# Side-chain replacements in a minibinder against ClpB

The target was the Clp R domain of the chaperone ClpB from *Rhodopseudomonas palustris*.

Target sequence: VEKYTERVRGFIQSAQSLAMREGHQQFSPLHILKVLLDDSEGLAGGLIDRAGGNSRAILKATEEALGKMPKVSGSGAGQVYLAPATARAFDAAEKAAEKAGDSFVTVERLLLALSLDKDSEAGQLLTKGGVTPQNLNAAINALRKG

Starting minibinder, 94 residues: MRRVRRFMRRVIRAYPGEARTFAILFLFLSNQYDLLLPIYYTDPRALGALRARVREQAKMVPPRVRPAFAELERRMAREMRRERRRFRRRTGLA

Predicted complex (target, then binder):
Amino acid sequence: VEKYTERVRGFIQSAQSLAMREGHQQFSPLHILKVLLDDSEGLAGGLIDRAGGNSRAILKATEEALGKMPKVSGSGAGQVYLAPATARAFDAAEKAAEKAGDSFVTVERLLLALSLDKDSEAGQLLTKGGVTPQNLNAAINALRKG
Amino acid sequence: MRRVRRFMRRVIRAYPGEARTFAILFLFLSNQYDLLLPIYYTDPRALGALRARVREQAKMVPPRVRPAFAELERRMAREMRRERRRFRRRTGLA
């Protein structure tokens, strides 16, 4: 909680709100990817494009995948489960930030963490859209140099 | 949520090998409770439904720390009840 920037905490809460609003039973990495790419001031979309990926295609594919997720039978709040892949993404993001010497998990570390999990659908959509952990990390480093 | 954060820090110190797991679960649960609160103000059953889901989530923690997770859940529920009482007093729904 304290390890995340205010902006990243906002994105995480927005992703959880999306899962609840859509009636999805799991809070999945797809929800995180959707809110990161939907942001019009979005660092995530820009990083993907710098890496040689196609952020618009990835966003469209993410929206299509979210549309296929099972929806709740109509009970109220409290039906969202933390998906194991989402827990792994947070763990990977925290480890990546620690390795880099960062005090806080940032948008670029969260996006990098999503790309690292090749077994998650979000990771697979990133890969299909031209993003690898390697080219994304290179884009992150290039941005910091100016 | 100050009281719950203090408890969570104590648990992390007591179980450093599970610290990240607890922190991740706390992040998720804090958001779930915050998102539930507007619904809970007018629907008292909403907290029970969330609590049931949270107890199912306990499978993600190792058995040796599940009592600490259960205590975290109880403290979060207690804070939710306090928030509902404050809201009802403010709005005259008491």
């Amino acid at each position: 909680v304290e390890k995340y920037t205010e902006r990243v905490r906002g994105f995480i809460q927005s992703a959880q709100s999306l899962a609840m609003r859509e009636g999805h039973q799991q809070f999945s990495p797809l929800h995180i990817l959707k809110v990161l790419l939907d942001d019009s001031e979005g660092l995530a979309g820009g990083l993907i494009d710098r890496a040689g990926g196609n952020s618009r295609a990835i966003l469209k594919a993410t929206e299509e995948a979210l549309g296929k997720m099972p929806k709740v039978s109509g009970s109220g709040a409290g039906q969202v489960y933390l998906a194991p892949a989402t827990a792994r993404a947070f763990d990977a993001a925290e480890k990546a930030a620690e390795k880099a010497g960062d005090s806080f998990v940032t948008v670029e570390r969260l996006l990098l963490a999503l790309s690292l999990d090749k077994d998650s659908e979000a990771g697979q959509l990133l890969t299909k859209g031209g993003v690898t952990p390697q080219n994304l990390n290179a884009a992150i480093n290039a941005l910091r140099k100016g | 949520m100050r009281r719950v954060r203090r408890f969570m820090r104590r648990v992390i110190r007591a179980y450093p090998g599970e610290a990240r797991t607890f922190a991740i679960l706390f992040l998720f649960l804090s958001n779930q409770y915050d998102l539930l609160l507007p619904i809970y103000y007018t629907d008292p059953r909403a907290l029970g439904a969330l609590r049931a889901r949270v107890r199912e989530q306990a499978k993600m923690v190792p058995p040796r720390v599940r009592p600490a997770f259960a205590e975290l859940e109880r403290r979060m529920a207690r804070e939710m009840r306090r928030e509902r009482r404050r809201f009802r007093r403010r709005t005259g729904l008491a």

The target's site comprised a helical stretch from Ile12 to Met20, loop residues around Val80 and Tyr81, a helix bearing Phe90, Asp91, Glu94 and Glu98, and the N-terminus. The binder faced it mainly with helices 2 and 3.

All structures and binding effects described here, however plausible, were predicted rather than measured. Each step made replacements in the parent sequence, meaning the best design up to that point.

## 1. Arg20 to Pro, Asp34 to Ser

Replacing Arg20 with Pro and Asp34 with Ser gave a variant that greatly underperformed in silico. In helix 2, Arg20 had formed salt bridges with the target's Asp91, Glu94 and Glu98, while Asp34 only grazed its Gln13. The variant could not be placed reliably on the target. Proline probably both removed useful charge and disturbed the helix, though it was not tested alone.

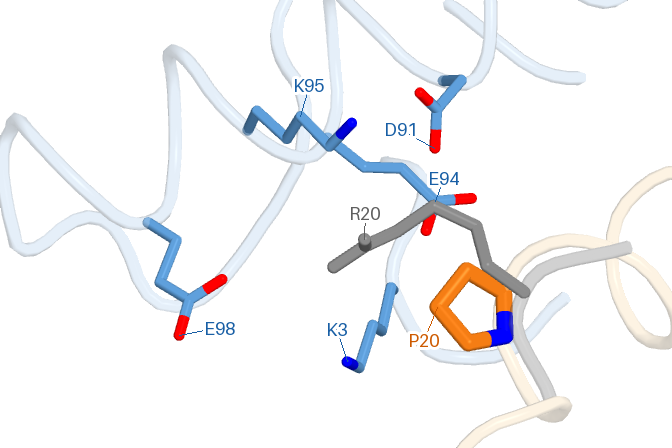
Arg20 to Pro, with the old side chain gray, the new one orange, and target Lys3, Asp91, Glu94, Lys95 and Glu98 blue. These views use one predicted model apiece and draw its polar contacts as dashes; the text counts only contacts that most of the models share.

## 2. Leu35 to Glu

With Leu35 changed to Glu, the design was expected to be a much weaker binder. This helix 2 leucine had rested against target Gln16, Ser17 and Met20. Glutamate still met Met20 and hydrogen-bonded to Ser17, but left Gln16, which also lost its hydrogen bond with binder Gln32. A charge seemed a poor substitute for nonpolar packing here.

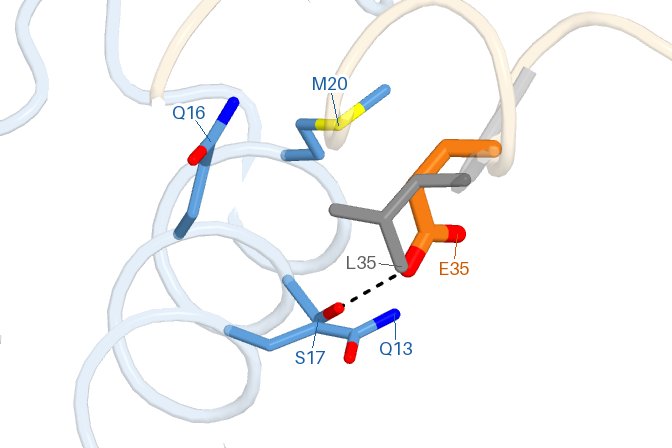
Leu35 to Glu beside target Gln16, Ser17 and Met20.

## 3. Phe26 to Met, Glu56 to Ser

Changing Phe26 to Met and Glu56 to Ser left predicted binding about the same. Position 26, in helix 2, lost touch with target Val1, while serine in helix 3 met target Tyr81 more fully than glutamate had. Binder Arg9 lost its salt bridge to target Glu2. These changes were either minor or offsetting.

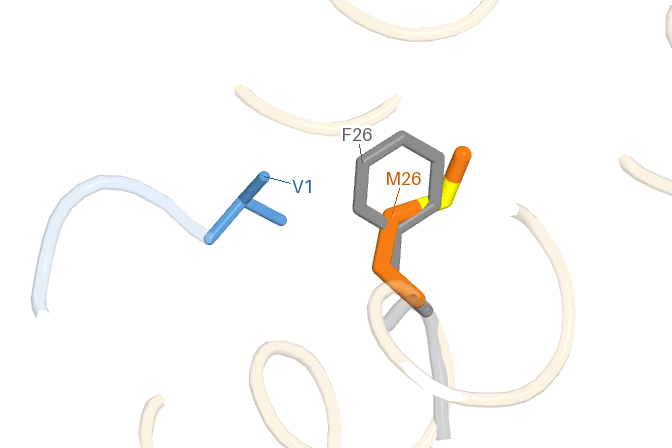
Phe26 to Met near target Val1.

## 4. Ile24 to Val, Leu36 to Ile

The helix 2 pair Ile24 to Val and Leu36 to Ile underperformed in silico. Ile24 had lain against target Ala87, Phe90 and Asp91, and valine no longer reached Asp91. Position 36 shifted its contact from target Ala77 to Gly78. This pairing alone could not assign the loss.

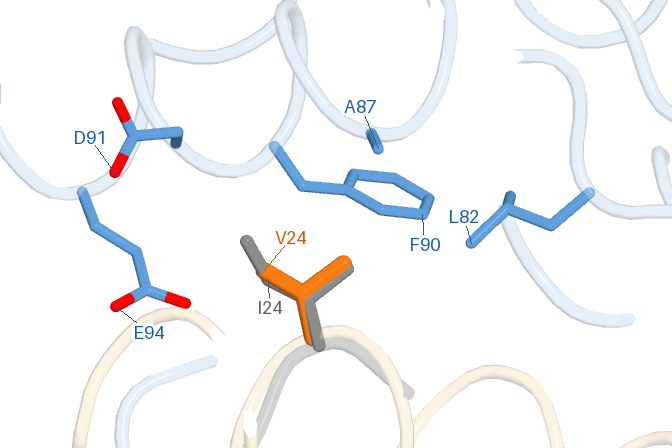
Ile24 to Val among target Ala87, Phe90 and Asp91.

## 5. Ile24 to Val

Ile24 to Val on its own was also expected to give a weaker binder. Again the contact with target Asp91 vanished, and binder Phe28 parted from target Val80. Valine is just one carbon smaller, so the position apparently needed isoleucine's reach. This replacement could account for the previous result, and the starting design remained the parent sequence.

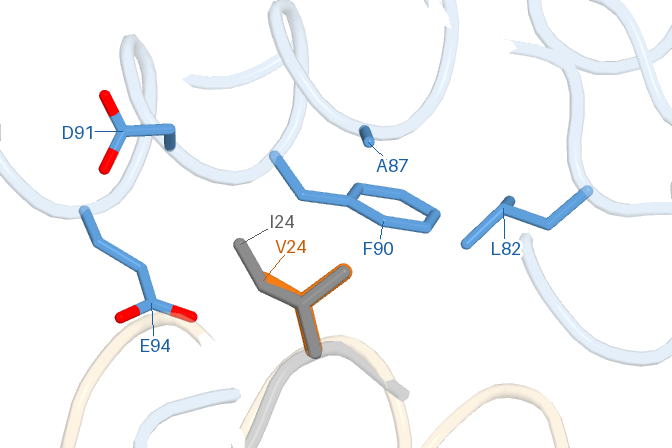
Ile24 to Val with target Leu82, Ala87, Phe90, Asp91 and Glu94.

## 6. Ala23 to Arg

The Ala23 to Arg variant outperformed in silico and became the parent sequence. Alanine, in helix 2, had scarcely reached target Val1. Arginine lay along the target's Val1 and Lys3 and formed a salt bridge with its Glu94. A long, positive side chain plausibly suited this acidic patch, outweighing the contacts lost by binder Arg9 and Phe26.

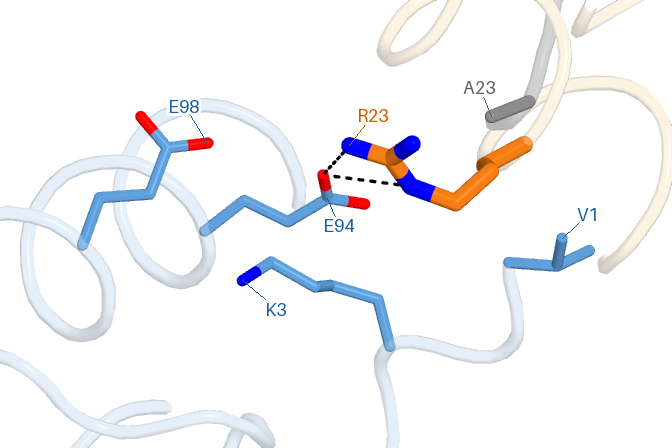
Ala23 to Arg near target Val1, Lys3, Glu94 and Glu98.

## 7. Gly17 to Ala, Glu73 to Trp

Gly17 to Ala with Glu73 to Trp made no clear difference in silico, and neither was kept. Position 17, in a loop, and position 73, in helix 4, lacked lasting target contacts before and after, which probably explained their tolerance.

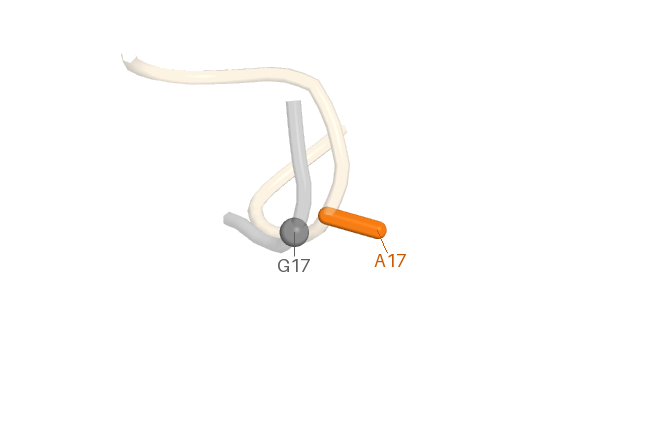
Gly17 to Ala, with no target residue close enough to draw.

## 8. Asp34 to Leu, Leu35 to Ala

A weaker binder was expected from Asp34 to Leu with Leu35 to Ala. In this parent sequence Asp34 hydrogen-bonded to target Gln13, which leucine's side chain could not do. Ala35 still touched target Met20 but fell short of Gln16 and Ser17. Either loss could have mattered.

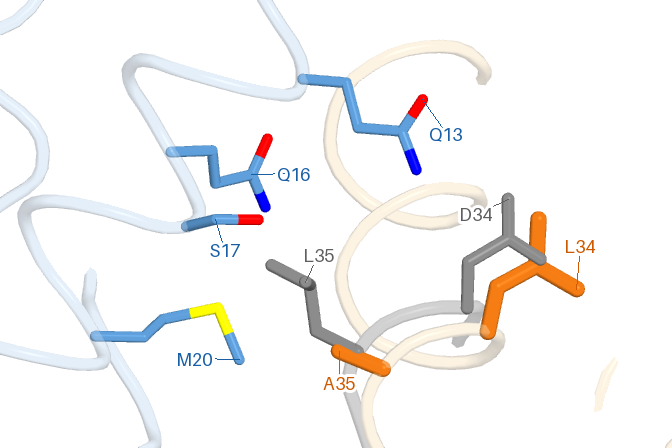
Leu35 to Ala and Asp34 to Leu beside target Gln13, Gln16, Ser17 and Met20.

## 9. Phe22 to Leu, Arg53 to Ile

Together, Phe22 to Leu and Arg53 to Ile outperformed the parent sequence in silico, and both were carried forward. Neither residue at position 22, in helix 2, engaged the target consistently. In helix 3, Arg53 had hydrogen-bonded to target Gln79 and touched Tyr81; isoleucine nestled against Gln79, Val80 and Tyr81. Binder Met60 also gained contact with target Leu82. Better nonpolar packing along this loop was a likely reason, although an indirect effect of Leu22 remained possible.

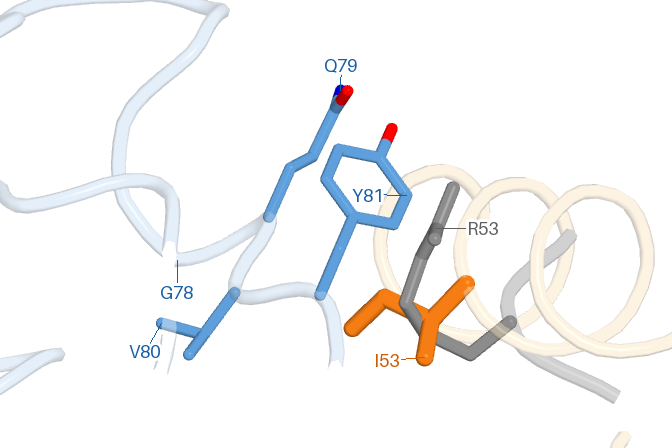
Arg53 to Ile beside target Gln79, Val80 and Tyr81.

## 10. Gln32 to Met, Ile53 to Val

Gln32 to Met plus Ile53 to Val roughly matched the parent sequence in silico. In helix 2, methionine traded a hydrogen bond to target Gln16 for packing against Met20 and Val80. Valine kept target Gln79 and Tyr81 but lost Val80, so gains and losses may have balanced.

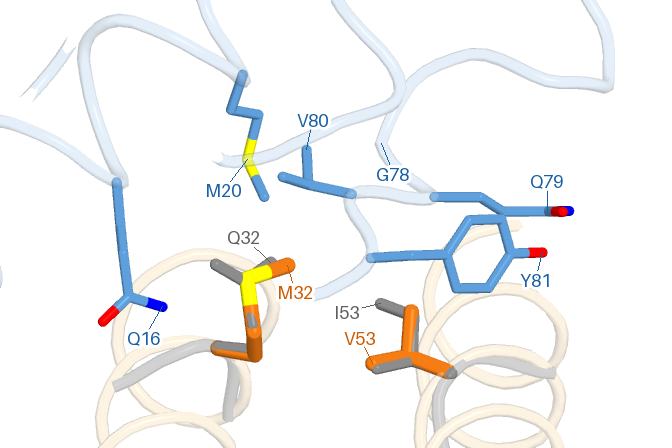
Ile53 to Val and Gln32 to Met near target Gln16, Met20, Gln79, Val80 and Tyr81.

## 11. Asp34 to Ser, Met60 to Asp

Predicted binding hardly moved with Asp34 to Ser and Met60 to Asp. Position 34 now only brushed target Gln13, whichever residue it held. Position 60, in helix 3, gave up target Leu82, suggesting that this contact was dispensable.

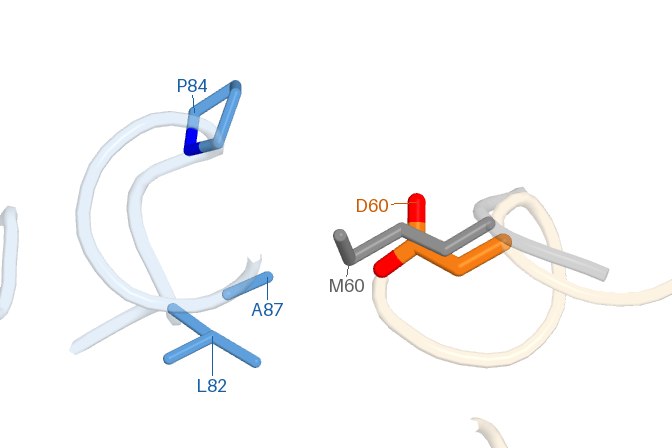
Met60 to Asp near target Leu82, Pro84 and Ala87.

## 12. Arg10 to Glu, Gln32 to Met

A comparable binder was expected from Arg10 to Glu with Gln32 to Met. The charge reversal in helix 1 lay outside the interface. Methionine leaned on target Gln16 and Val80, perhaps again compensating for the missing hydrogen bond.

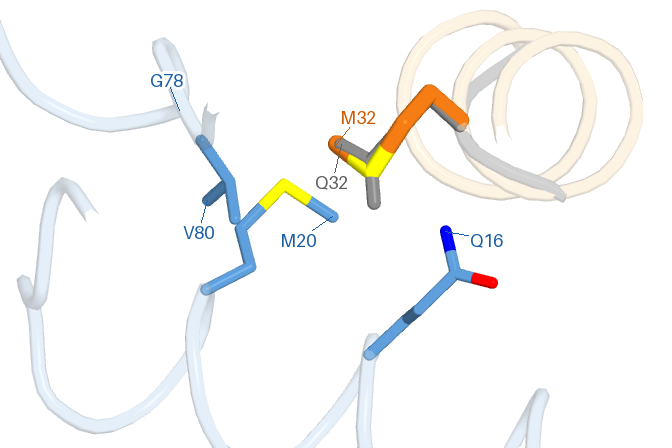
Gln32 to Met among target Gln16, Met20, Gly78 and Val80.

## 13. Arg45 to Lys

Replacing Arg45 with Lys was essentially neutral in silico. This helix 3 arginine had only skimmed target Gly74 and Ser75, and lysine held no persistent contact. There was apparently little to lose.

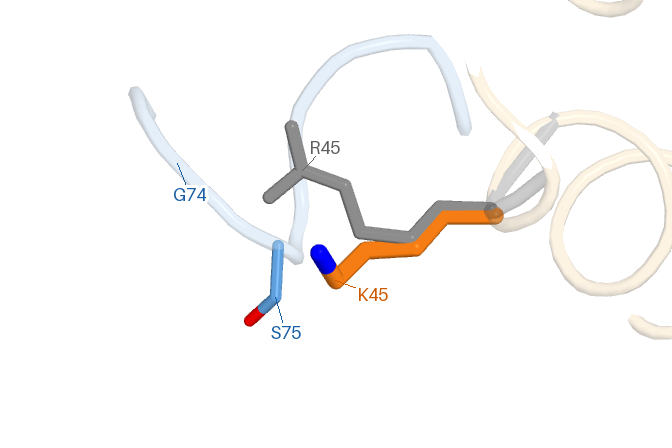
Arg45 to Lys near target Gly74 and Ser75.

## 14. Ile24 to Val, Ile53 to Gln

Combining Ile24 to Val with Ile53 to Gln gave a variant that underperformed in silico. Glutamine preserved the contacts with target Gln79, Val80 and Tyr81 and added a hydrogen bond to Val80's backbone. Valine again lost target Asp91. Because valine alone had been unfavorable, glutamine was not necessarily at fault.

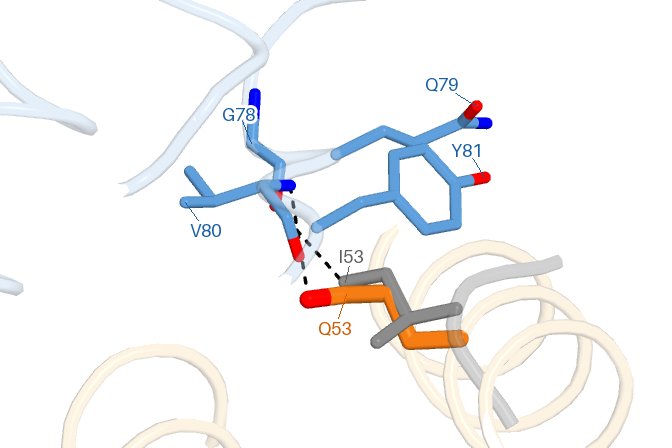
Ile53 to Gln beside target Gln79, Val80 and Tyr81.

## 15. Asn31 to Gln, Leu36 to His

With Asn31 to Gln and Leu36 to His, both in helix 2, expected binding stayed level. Glutamine kept the hydrogen bond to target Gln16 and added others to the backbone of target Arg9 and Gln13. Histidine stayed against target Met20 and hydrogen-bonded to Gly78's backbone. However, binder Phe28 lost its backbone hydrogen bond to target Gln16. New hydrogen bonds must also displace water, which may have limited their value.

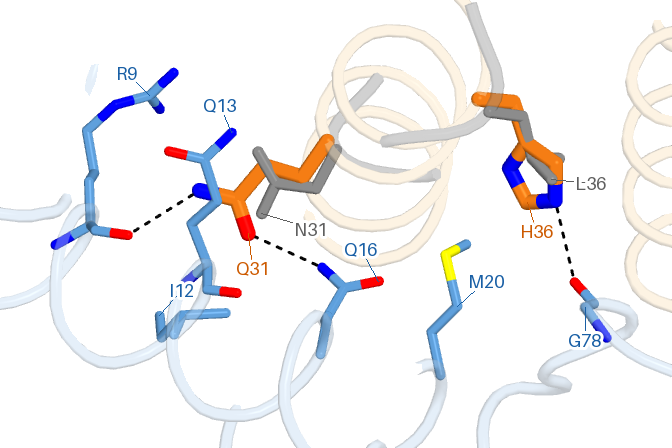
Asn31 to Gln and Leu36 to His near target Arg9, Gln13, Gln16, Met20 and Gly78.

## 16. Arg20 to Lys, Leu35 to Ala

The variant carrying Arg20 to Lys and Leu35 to Ala was expected to be a weaker binder. Lysine retained the salt bridge to target Asp91 but not those to Glu94 and Glu98, perhaps because it lacks arginine's broad charged group. Alanine again lost target Gln16 and Ser17. The two effects were not separated.

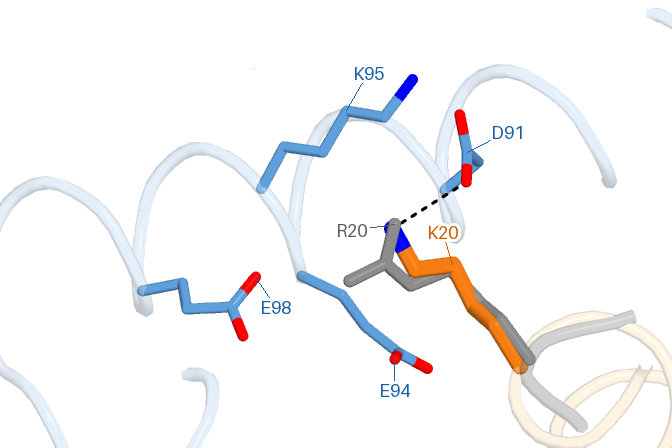
Arg20 to Lys beside target Asp91, Glu94, Lys95 and Glu98.

## The best design and what the target favored

The best design came from step 9 and carried Phe22 to Leu, Ala23 to Arg and Arg53 to Ile. It far outperformed the start in silico, and its interface was predicted with confidence.

Final sequence: MRRVRRFMRRVIRAYPGEARTLRILFLFLSNQYDLLLPIYYTDPRALGALRAIVREQAKMVPPRVRPAFAELERRMAREMRRERRRFRRRTGLA

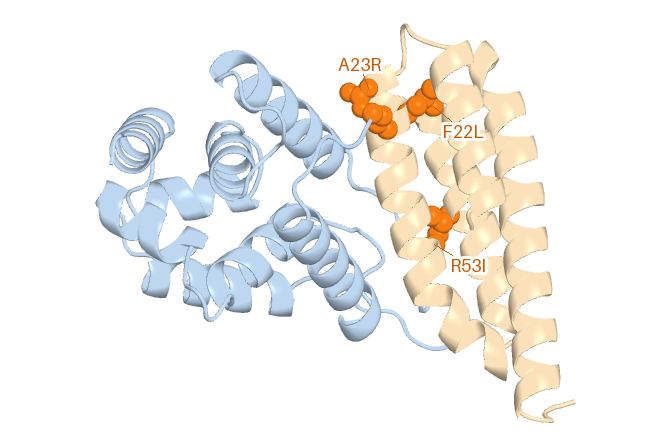
The final complex, with the target pale blue, the binder pale orange and side chains differing from the start as orange spheres.

The predictions favored arginines at binder positions 20 and 23 facing the target's acidic helix, isoleucine at 24 against its Phe90 and Asp91, and leucine at 35 across its Gln16, Ser17 and Met20. Binder Ile53, introduced with Leu22, appeared to suit the target loop around Val80. Binder Leu27 and Phe28 also supplied nonpolar contacts but were never varied, while positions 31 and 32, facing target Gln16, tolerated glutamine and methionine respectively in paired replacements.

The predictions argued against shortening Ile24 or putting glutamate at 35 and, from paired replacements only, against proline or lysine at 20 and alanine at 35.